# Tuning a nanobody against the curlin subunit CsgB

Target, CsgB from Photobacterium: MKSYQKLIIPLFLSGISFNVLSGDLAYNELSKLSELQLDYDNISSVKQNGAYNSTATVVQENKYGGLGNTAKVKQSGSRNDAYIAQKGSGNKAYIDQNGDDNYAAVLEDGFDNTGVILQYGSNNKAAIIQKGSKNRGEIAQYGNDNKALIVQKSNVRYFKSDINQTGGQTHVIINGMNKSITVR

Starting nanobody: QVQLVESGGGLAQAGGSLRLSCAASGRTFNILAMAWFRQPPGKEREFVAAGIFRLGLTYYADSVKGRFTISRDNAKNTVYLQMNSLKPEDTAVYYCAADDTYGDSDPEEYKYWGQGTQVTVSS

Predicted starting complex, target first:
């Protein structure tokens, strides 16, 4: 769904409609919905500081009737793309992009999963994909041209996986196992 | 809500080439991974190649590495399998698959499937 690209105008801004670049779109999607503090409600926060031509998309569905999901995105710099999709309950996702031309995605389906992507530099690409419960994934990319993927999809256990990169590196962890991949 | 249609199959000679296409339509914005599988005569469906193109990552079965290339065109809703140096053992029905998460080499991880296209490689 592209519903989160739609400008959400806070009541303070009601009566004013404008088309904005991706950075300003994220501010409006945040129109203080993250300040609702109901345990069953999803919460999202997107903060952009000097983030030109950057996009943040958050899609949340509180499936199963439990605690809401939490998503946070921080973007500084230009042409960064952040995507969070959460289905289920109690999932937490945080993306912090500081630099240019970075891509990050956290996809969570289940209960109490946590995914964190930190990108400090340019042209870094990362995704965390979690299905199940209590999985923990962290990707930290320093420097440029890093690629990382964490996949945590096991019916019998949960995983904690961390990737730390310093430039020009590719690293993939699938269900706790390092994988060789073809880089393009 | 996503439909996949394969094309480009047919008859080839050993050592030849074919290019398969998989067009995706419908609600495709969520699709993260696209893959090719094949089912040789009398055998189970097996993995061929997959791509997570937003990450610049591709995966290949050992039996096709260096001969097959998975790629995506400008429309990003069409995936190709370029098959070079074909061998008779590449004879199979080839299926396109897609998923809104990552689906490695396990066919059960793919939500959407095409109808298949026959590839026959003669000696």
């Amino acid at each position: 769904m592209k519903s989160y690209q739609k400008l959400i105008i806070p009541l303070f801004l009601s009566g004013i409609s404008f088309n904005v670049l991706s950075g300003d779109l994220a501010y409006n999607e945040l129109s203080k919905l993250s300040e609702l503090q109901l345990d069953y409600d999803n919460i999202s926060s997107v903060k952009q500081n000097g983030a030109y031509n950057s996009t943040a998309t958050v899609v949340q569905e509180n499936k199963y009737g439990g605690l809401g999901n939490t998503a946070k995105v921080k973007q500084s710099g230009s042409r960064n793309d952040a995507y969070i999709a959460q289905k289920g309950s109690g999932n937490k996702a945080y993306i912090d992009q500081n630099g240019d031309d970075n891509y990050a995605a956290v996809l969570e389906d289940g209960f109490d999963n946590t995914g964190v992507i930190l990108q400090y530099g340019s042209n870094n690409k990362a995704a965390i994909i979690q299905k199940g419960s209590k999985n923990r994934g962290e990707i930290a990319q320093y420097g440029n041209d890093n690629k990382a993927l964490i996949v945590q999809k096991s019916n019998v256990r949960y995983f904690k996986s961390d990737i730390n990169q310093t430039g020009g590196q590719t690293h993939v962890i699938i269900n706790g196992m390092n994988k060789s991949i073809t880089v393009r | 809500q996503v439909q996949l249609v394969e094309s480009g199959g047919g008859l080839a000679q050993a050592g030849g080439s074919l290019r398969l296409s998989c067009a995706a339509s419908g609600r495709t914005f969520n699709i993260l991974a696209m893959a090719w599988f094949r089912q040789p005569p009398g055998k189970e469906r097996e993995f061929v190649a997959a791509g997570i193109f937003r990450l610049g990552l591709t995966y290949y079965a050992d039996s096709v590495k260096g001969r097959f290339t998975i790629s995506r065109d400008n429309a990003k809703n069409t995936v190709y399998l370029q098959m070079n140096s074909l061998k008779p053992e590449d004879t199979a029905v080839y299926y396109c698959a897609a998923d809104d998460t990552y689906g490695d080499s396990d066919p059960e991880e793919y939500k959407y499937w095409g109808q298949g296209t026959q590839v026959t490689v003669s000696s």

The site is mostly a face of β-strands on the target. It has a hydrophobic middle (A105, L107, A127, I129, L149, V151, I174), with Y83, Y103, D81 and several lysines around it and the C-terminal stretch from M177 to R184 alongside. The nanobody starts with its CDR2 lying between target Y103 and T182, and its CDR3 over target I129 and K153.

All structures and binding effects here are computed, and none is measured. Numbering is sequential along each chain, so it differs from standard antibody schemes. Swaps are always in the nanobody, and each round is compared with the parent, the best design up to that point.

## The CDR2 flanks and the hydrophobic face

Round 1 tries F29S and L57T. One would expect this variant to bind more weakly than the parent. In the parent, L57 rests on target L149 and I181, while F29 has no steady partner. The variant yields no reliable pose, so its contacts are unknown, but a short, polar threonine plausibly covers that greasy spot less well.

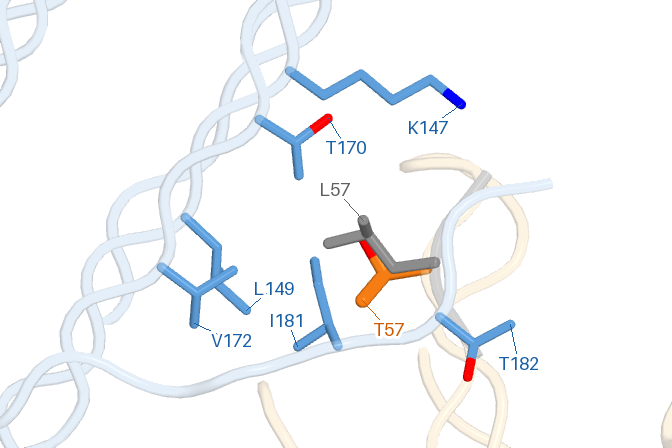
L57T laid onto the parent's pose near target L149 and I181, with the old side chain gray, the new one orange and target residues blue. These views use one predicted model apiece and draw its polar contacts as dashes; the text follows the consensus of the predictions, so the two can differ.

Round 2 combines A33E, R54K and D104L, and the predicted outcome is a stabilized complex. D104 had no steady contact, whereas L104 settles against target V151, I174 and M177. K54 stays on target Y103 but loses arginine's salt bridge to target D81, and position 33 makes no lasting contact either way. Nanobody T58 and Y60 also engage target R184. Trading a carboxylate for a leucine beside a hydrophobic patch is the likeliest benefit, though it isn't tested alone. All three swaps carry forward.

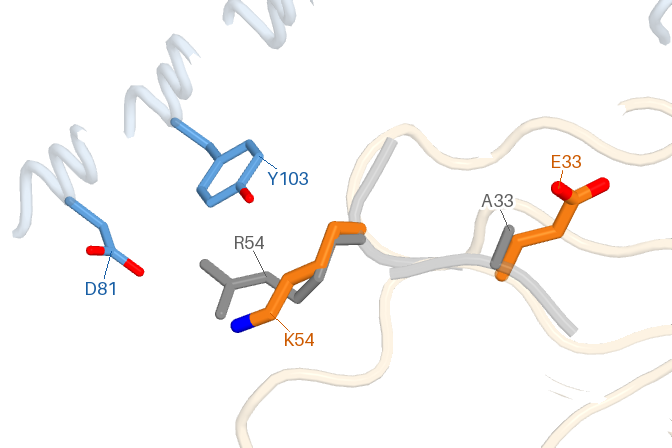
R54K and A33E, shown with target D81 and Y103.

Round 3 makes L32F and K111D. Predicted affinity turns out lower. L32 touched target L107, and the larger ring reaches target A127 and I129 too, but nanobody Y102 loses its hold on target A127 and L149 while picking up K131. Position 111 stays out of the interface. The ring may just be displacing a neighbour, and the parent stands.

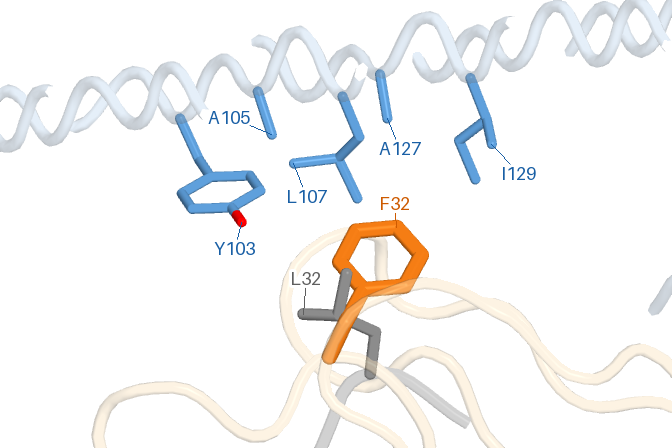
L32F beside target L107, A127 and I129.

Round 4 brings K54G, L104G and S105Y, after which the modelled complex is less stable. No dependable pose emerges. The glycines remove the side chains that lay on target Y103 and on the V151, I174 and M177 patch, and a bulky tyrosine replaces the serine that hydrogen-bonded to target K179. Any of these could be responsible.

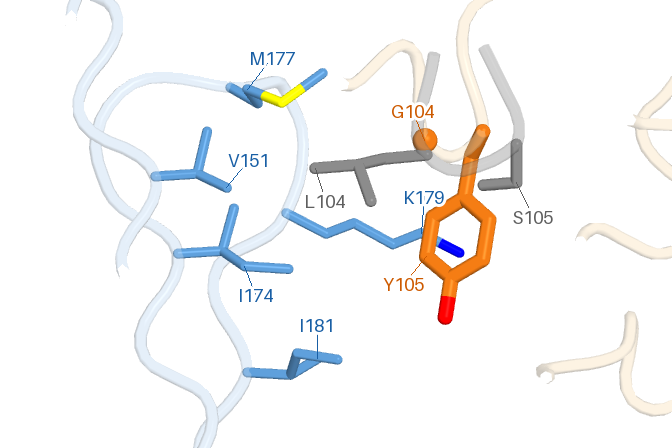
L104G and S105Y near target V151, I174, M177 and K179.

With L55H, Y59L and T101Y in place for round 5, predicted binding is far weaker than the parent's, and the pose is uncertain. L55 normally nestles among target Y103, K125, A126, A127 and L149, a largely nonpolar niche that probably suits a polar imidazole poorly. Y59 also gives up the ring that lay on target I181, and T101, which only grazed target L107 and I129, becomes much bulkier.

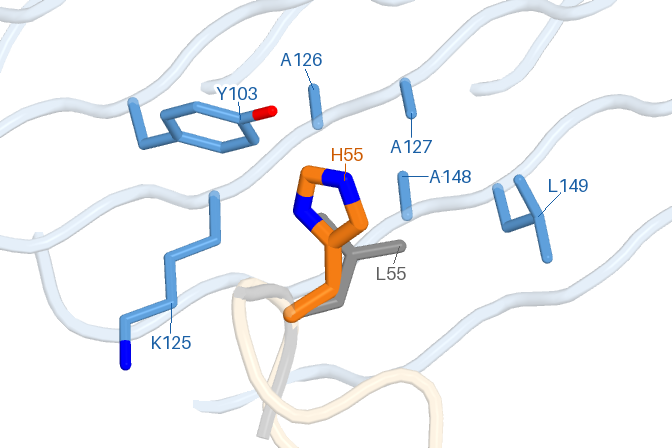
L55H superimposed on the parent's pose, among target Y103, K125, A126, A127 and L149.

## CDR3 and the target's C-terminal stretch

Round 6 tests N30V, I52V and L104Q. This variant is expected to bind less tightly. Q104 still reaches target M177 but lets go of V151 and I174, consistent with that patch preferring a hydrocarbon to an amide. The valines at 30 and 52 also lose faint contacts with target Y83 and L149, respectively.

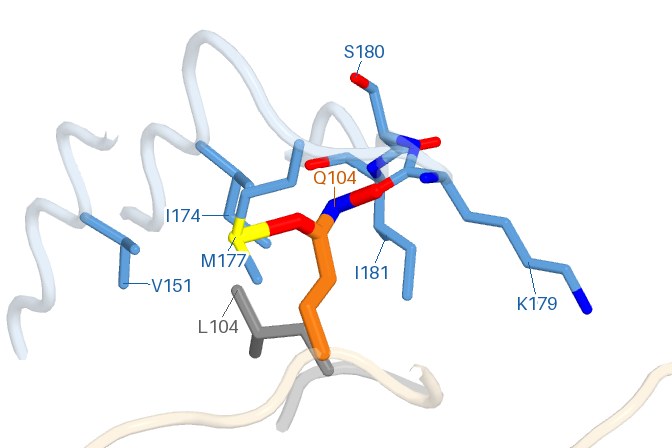
L104Q facing target V151, I174 and M177.

Round 7 makes L32F, S105G and K111D, and the computed effect is to stabilize the complex. F32 lies on target A127 and I129, and nanobody Y102 moves from target A127 and L149 to K131, V151 and M177. G105 only brushes target K179, giving up the serine's hydrogen bond, and D111 has no steady partner.

This variant differs from round 3 only by S105G, so the glycine makes the difference in this background. My inference is that it lets CDR3 adopt a shape that accommodates both aromatic rings, which can be worth more than an exposed hydrogen bond. All three swaps join the parent.

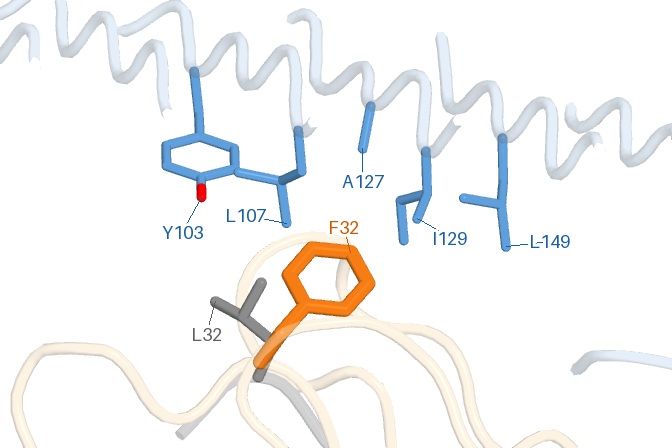
L32F shown with target L107, A127 and I129.

Round 8 tries N30Q, L57F and Y59S. Computed affinity comes out far lower. F57 keeps leucine's contacts with target K147 and V183 and adds L149, but S59 no longer reaches target I181, and Q30 loses asparagine's hydrogen bond to target Y83. The backbone hydrogen bonds from nanobody G56 to target K147 and from nanobody T58 to target R184 also go, as does the packing of nanobody Y60 on R184. New salt bridges from nanobody K54 and D100 to target D81 and K87 don't compensate, which suggests that the seating of CDR2 matters more.

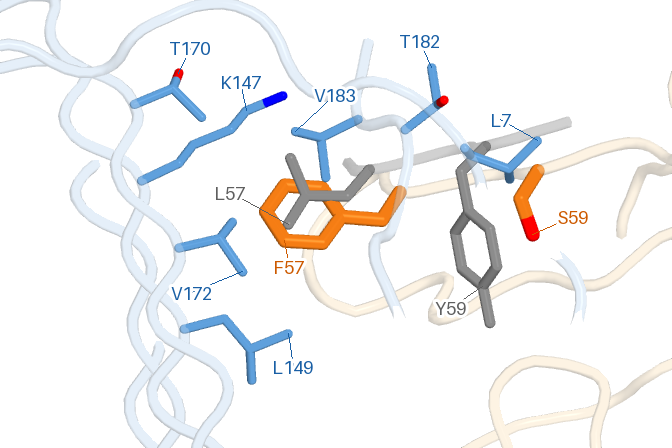
L57F and Y59S near target K147, L149 and V183.

Following I52L, K54L and D106W in round 9, the complex is predicted to be much less stable. I52 and D106 had only glancing contacts, with target L149 and K179 respectively, while K54 lay on target Y103. With no trustworthy pose, the contacts can't explain the drop. Losing a positive charge near target D81 and adding a large indole to CDR3 are both candidates.

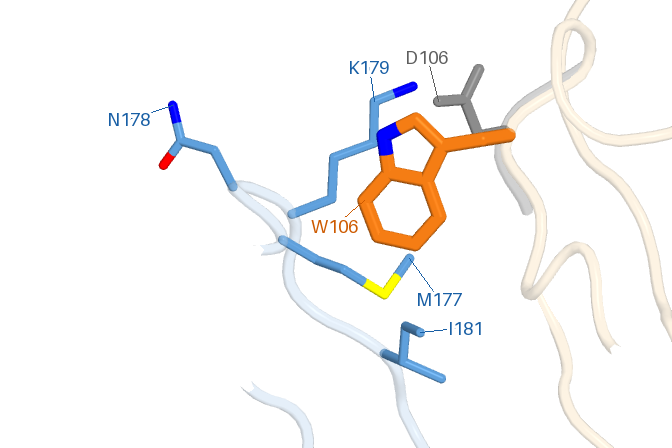
D106W beside target M177, N178 and K179.

## The CDR2 tip and CDR1

Round 10 puts in L55E, G56E and Y59M, and modelled binding is far weaker than for the parent, with no clear pose. Nearby target lysines might seem to invite glutamates, but position 55 sits in a nonpolar niche where a carboxylate would be costly to bury. G56, whose backbone bonds to target K147, may need glycine's freedom to turn, and M59 removes the ring from target I181.

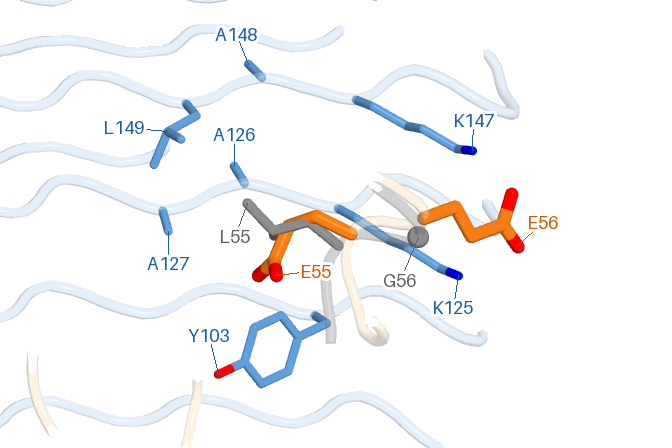
L55E and G56E laid onto the parent's pose near target Y103, K125, K147 and L149.

Round 11 is N30S, I52V and D106T. One would expect much weaker binding from this variant. Its pose is unresolved, although the swaps look mild. The parent's N30 hydrogen-bonds to target Y83, and serine may be too short to do so. The slight contacts of I52 with target L149 and of D106 with target K179 hardly account for so large a fall.

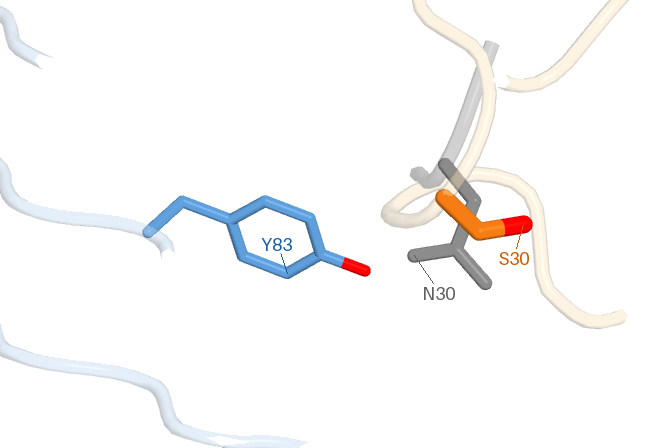
N30S next to target Y83.

Round 12 makes F32Y, T58H and D100G, which are predicted to destabilize the complex. Y32 sits on target Y83 and L107 instead of A127 and I129, perhaps because its hydroxyl is unwelcome in the hydrophobic middle. H58 keeps the backbone pairing with target R184, and position 100 still only skims target L107. Meanwhile nanobody Y102 loses target V151 and M177, and nanobody Y60 comes off R184.

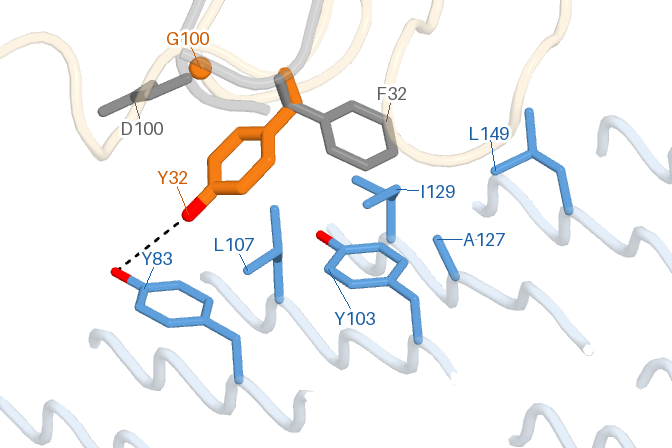
F32Y and D100G with target Y83, L107, A127 and I129.

## The hydrophobic face and its polar rim

Round 13 tries F29Y, L57N and L104N. Predicted affinity turns out far lower, and no convincing pose is found. In the parent, F29 rests on target Y83, L57 on target K147 and V183, and L104 on target V151, I174, M177 and K179. Every swap adds polarity at a packing position. That fits rounds 1 and 6, though the blame can't be divided.

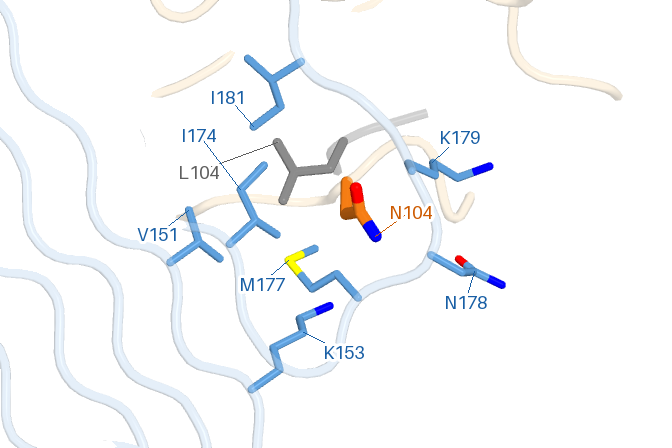
L104N near target V151, I174, M177 and K179.

After D100Y, T101L and Y102K in round 14, the computed complex is less stable. Y100 gains packing on target Y83 and A85, and L101 sits more firmly on target L107 and I129. However, K102 keeps none of the tyrosine's packing on target I129, K131, V151 and M177, making just a backbone hydrogen bond to target K153. Nanobody L104 also slips off target I174. Losing the ring and putting a positive charge among target lysines probably outweighs the gains.

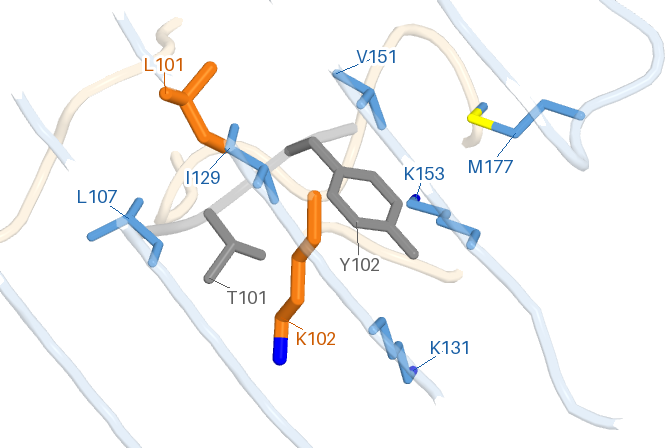
Y102K and T101L over target L107, I129, K131, V151 and K153.

With I52F and K54R in place for round 15, predicted binding is stronger than the parent's. F52 packs properly against target L149, which isoleucine hardly reached. R54, the starting residue, restores the salt bridge to target D81 while staying on Y103, and nanobody F32 spreads onto target Y103 and A105. Both swaps make chemical sense, neither is isolated, and both are kept.

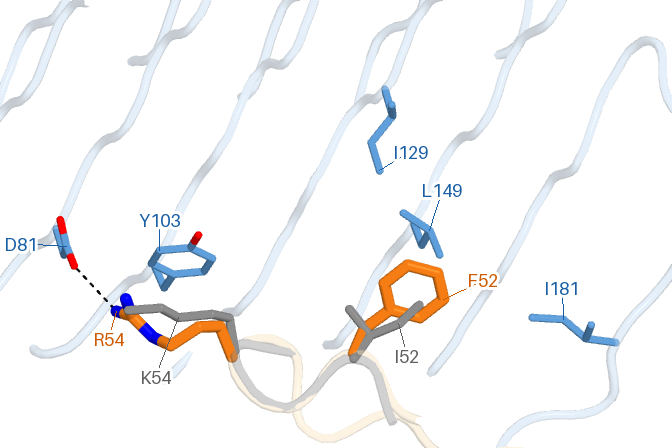
K54R and I52F with target D81, Y103 and L149.

Round 16 tests L55P and T101A. The variant should, by prediction, bind far more weakly, and it has no reliable pose. Proline constrains the backbone and probably can't fill leucine's niche between target Y103 and L149. T101 by now packs against target I129 and K131 and hydrogen-bonds to the latter, a bond that alanine's side chain cannot make.

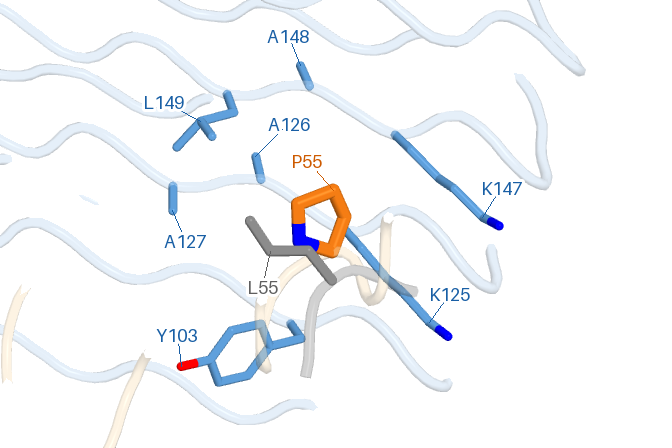
L55P superimposed on the parent's pose among target Y103, A127 and L149.

Round 17 makes L55F and Y102V, and the modelled outcome is a strongly destabilized complex. F55 keeps leucine's partners and adds target K147 and A148, but the pose shifts. V102 touches target L107 and I129, abandoning K131, V151 and M177. Nanobody T58 loses its backbone pairing with target R184, and nanobody F32 comes off target A127. An oversized residue at 55, an undersized one at 102, or both may unseat the nanobody.

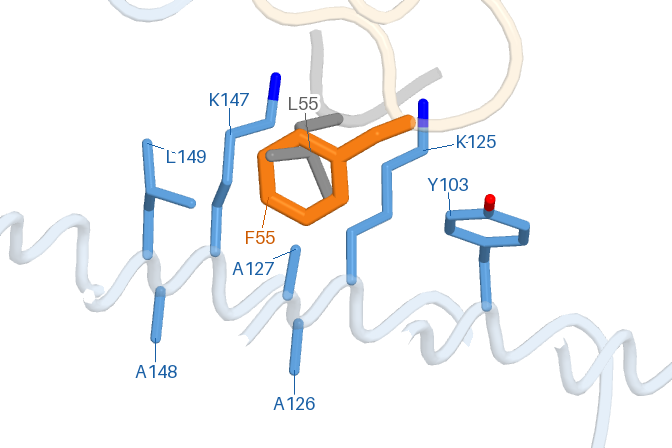
L55F among target Y103, K125, A127, K147, A148 and L149.

## The interface as a whole

The best design is the one from round 15: QVQLVESGGGLAQAGGSLRLSCAASGRTFNIFEMAWFRQPPGKEREFVAAGFFRLGLTYYADSVKGRFTISRDNAKNTVYLQMNSLKPEDTAVYYCAADDTYGLGDPEEYDYWGQGTQVTVSS

It differs from the start by L32F, A33E, I52F, D104L, S105G and K111D. It is predicted to bind far better, with a confidently modelled interface.

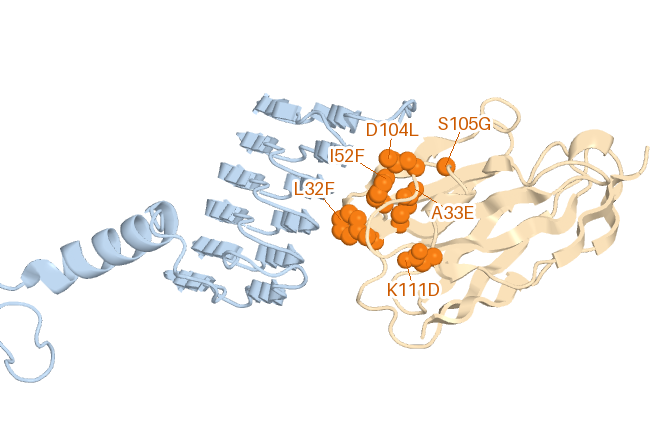
The final complex, with the target pale blue, the nanobody pale orange and the side chains that differ from the start as orange spheres.

The predictions favor covering the target's hydrophobic face with well-fitted nonpolar side chains. That means phenylalanine at 32 over target A127 and I129, phenylalanine at 52 on target L149, tyrosine at 102 across target I129, V151 and M177, and leucine at 104 by target I174 and M177. Leucine at 55 looks especially worth keeping, since every variant replacing it fares far worse, although always alongside other swaps.

Around the rim, the models favor nanobody R54 pairing with target D81, E109 with target K153, and T101 with target K131. They also favor keeping G56 and T58 backbone-bonded to target K147 and R184, flanked by L57 and Y59, and having glycine at 105 to accompany F32. E33 and D111 make no steady contact and may be passengers.

The predictions argue against polar or tiny residues at 55, 57 and 104, against losing the rings at 59 and 102, and against extra bulk that gains local contacts while disturbing the CDR2 backbone bonds.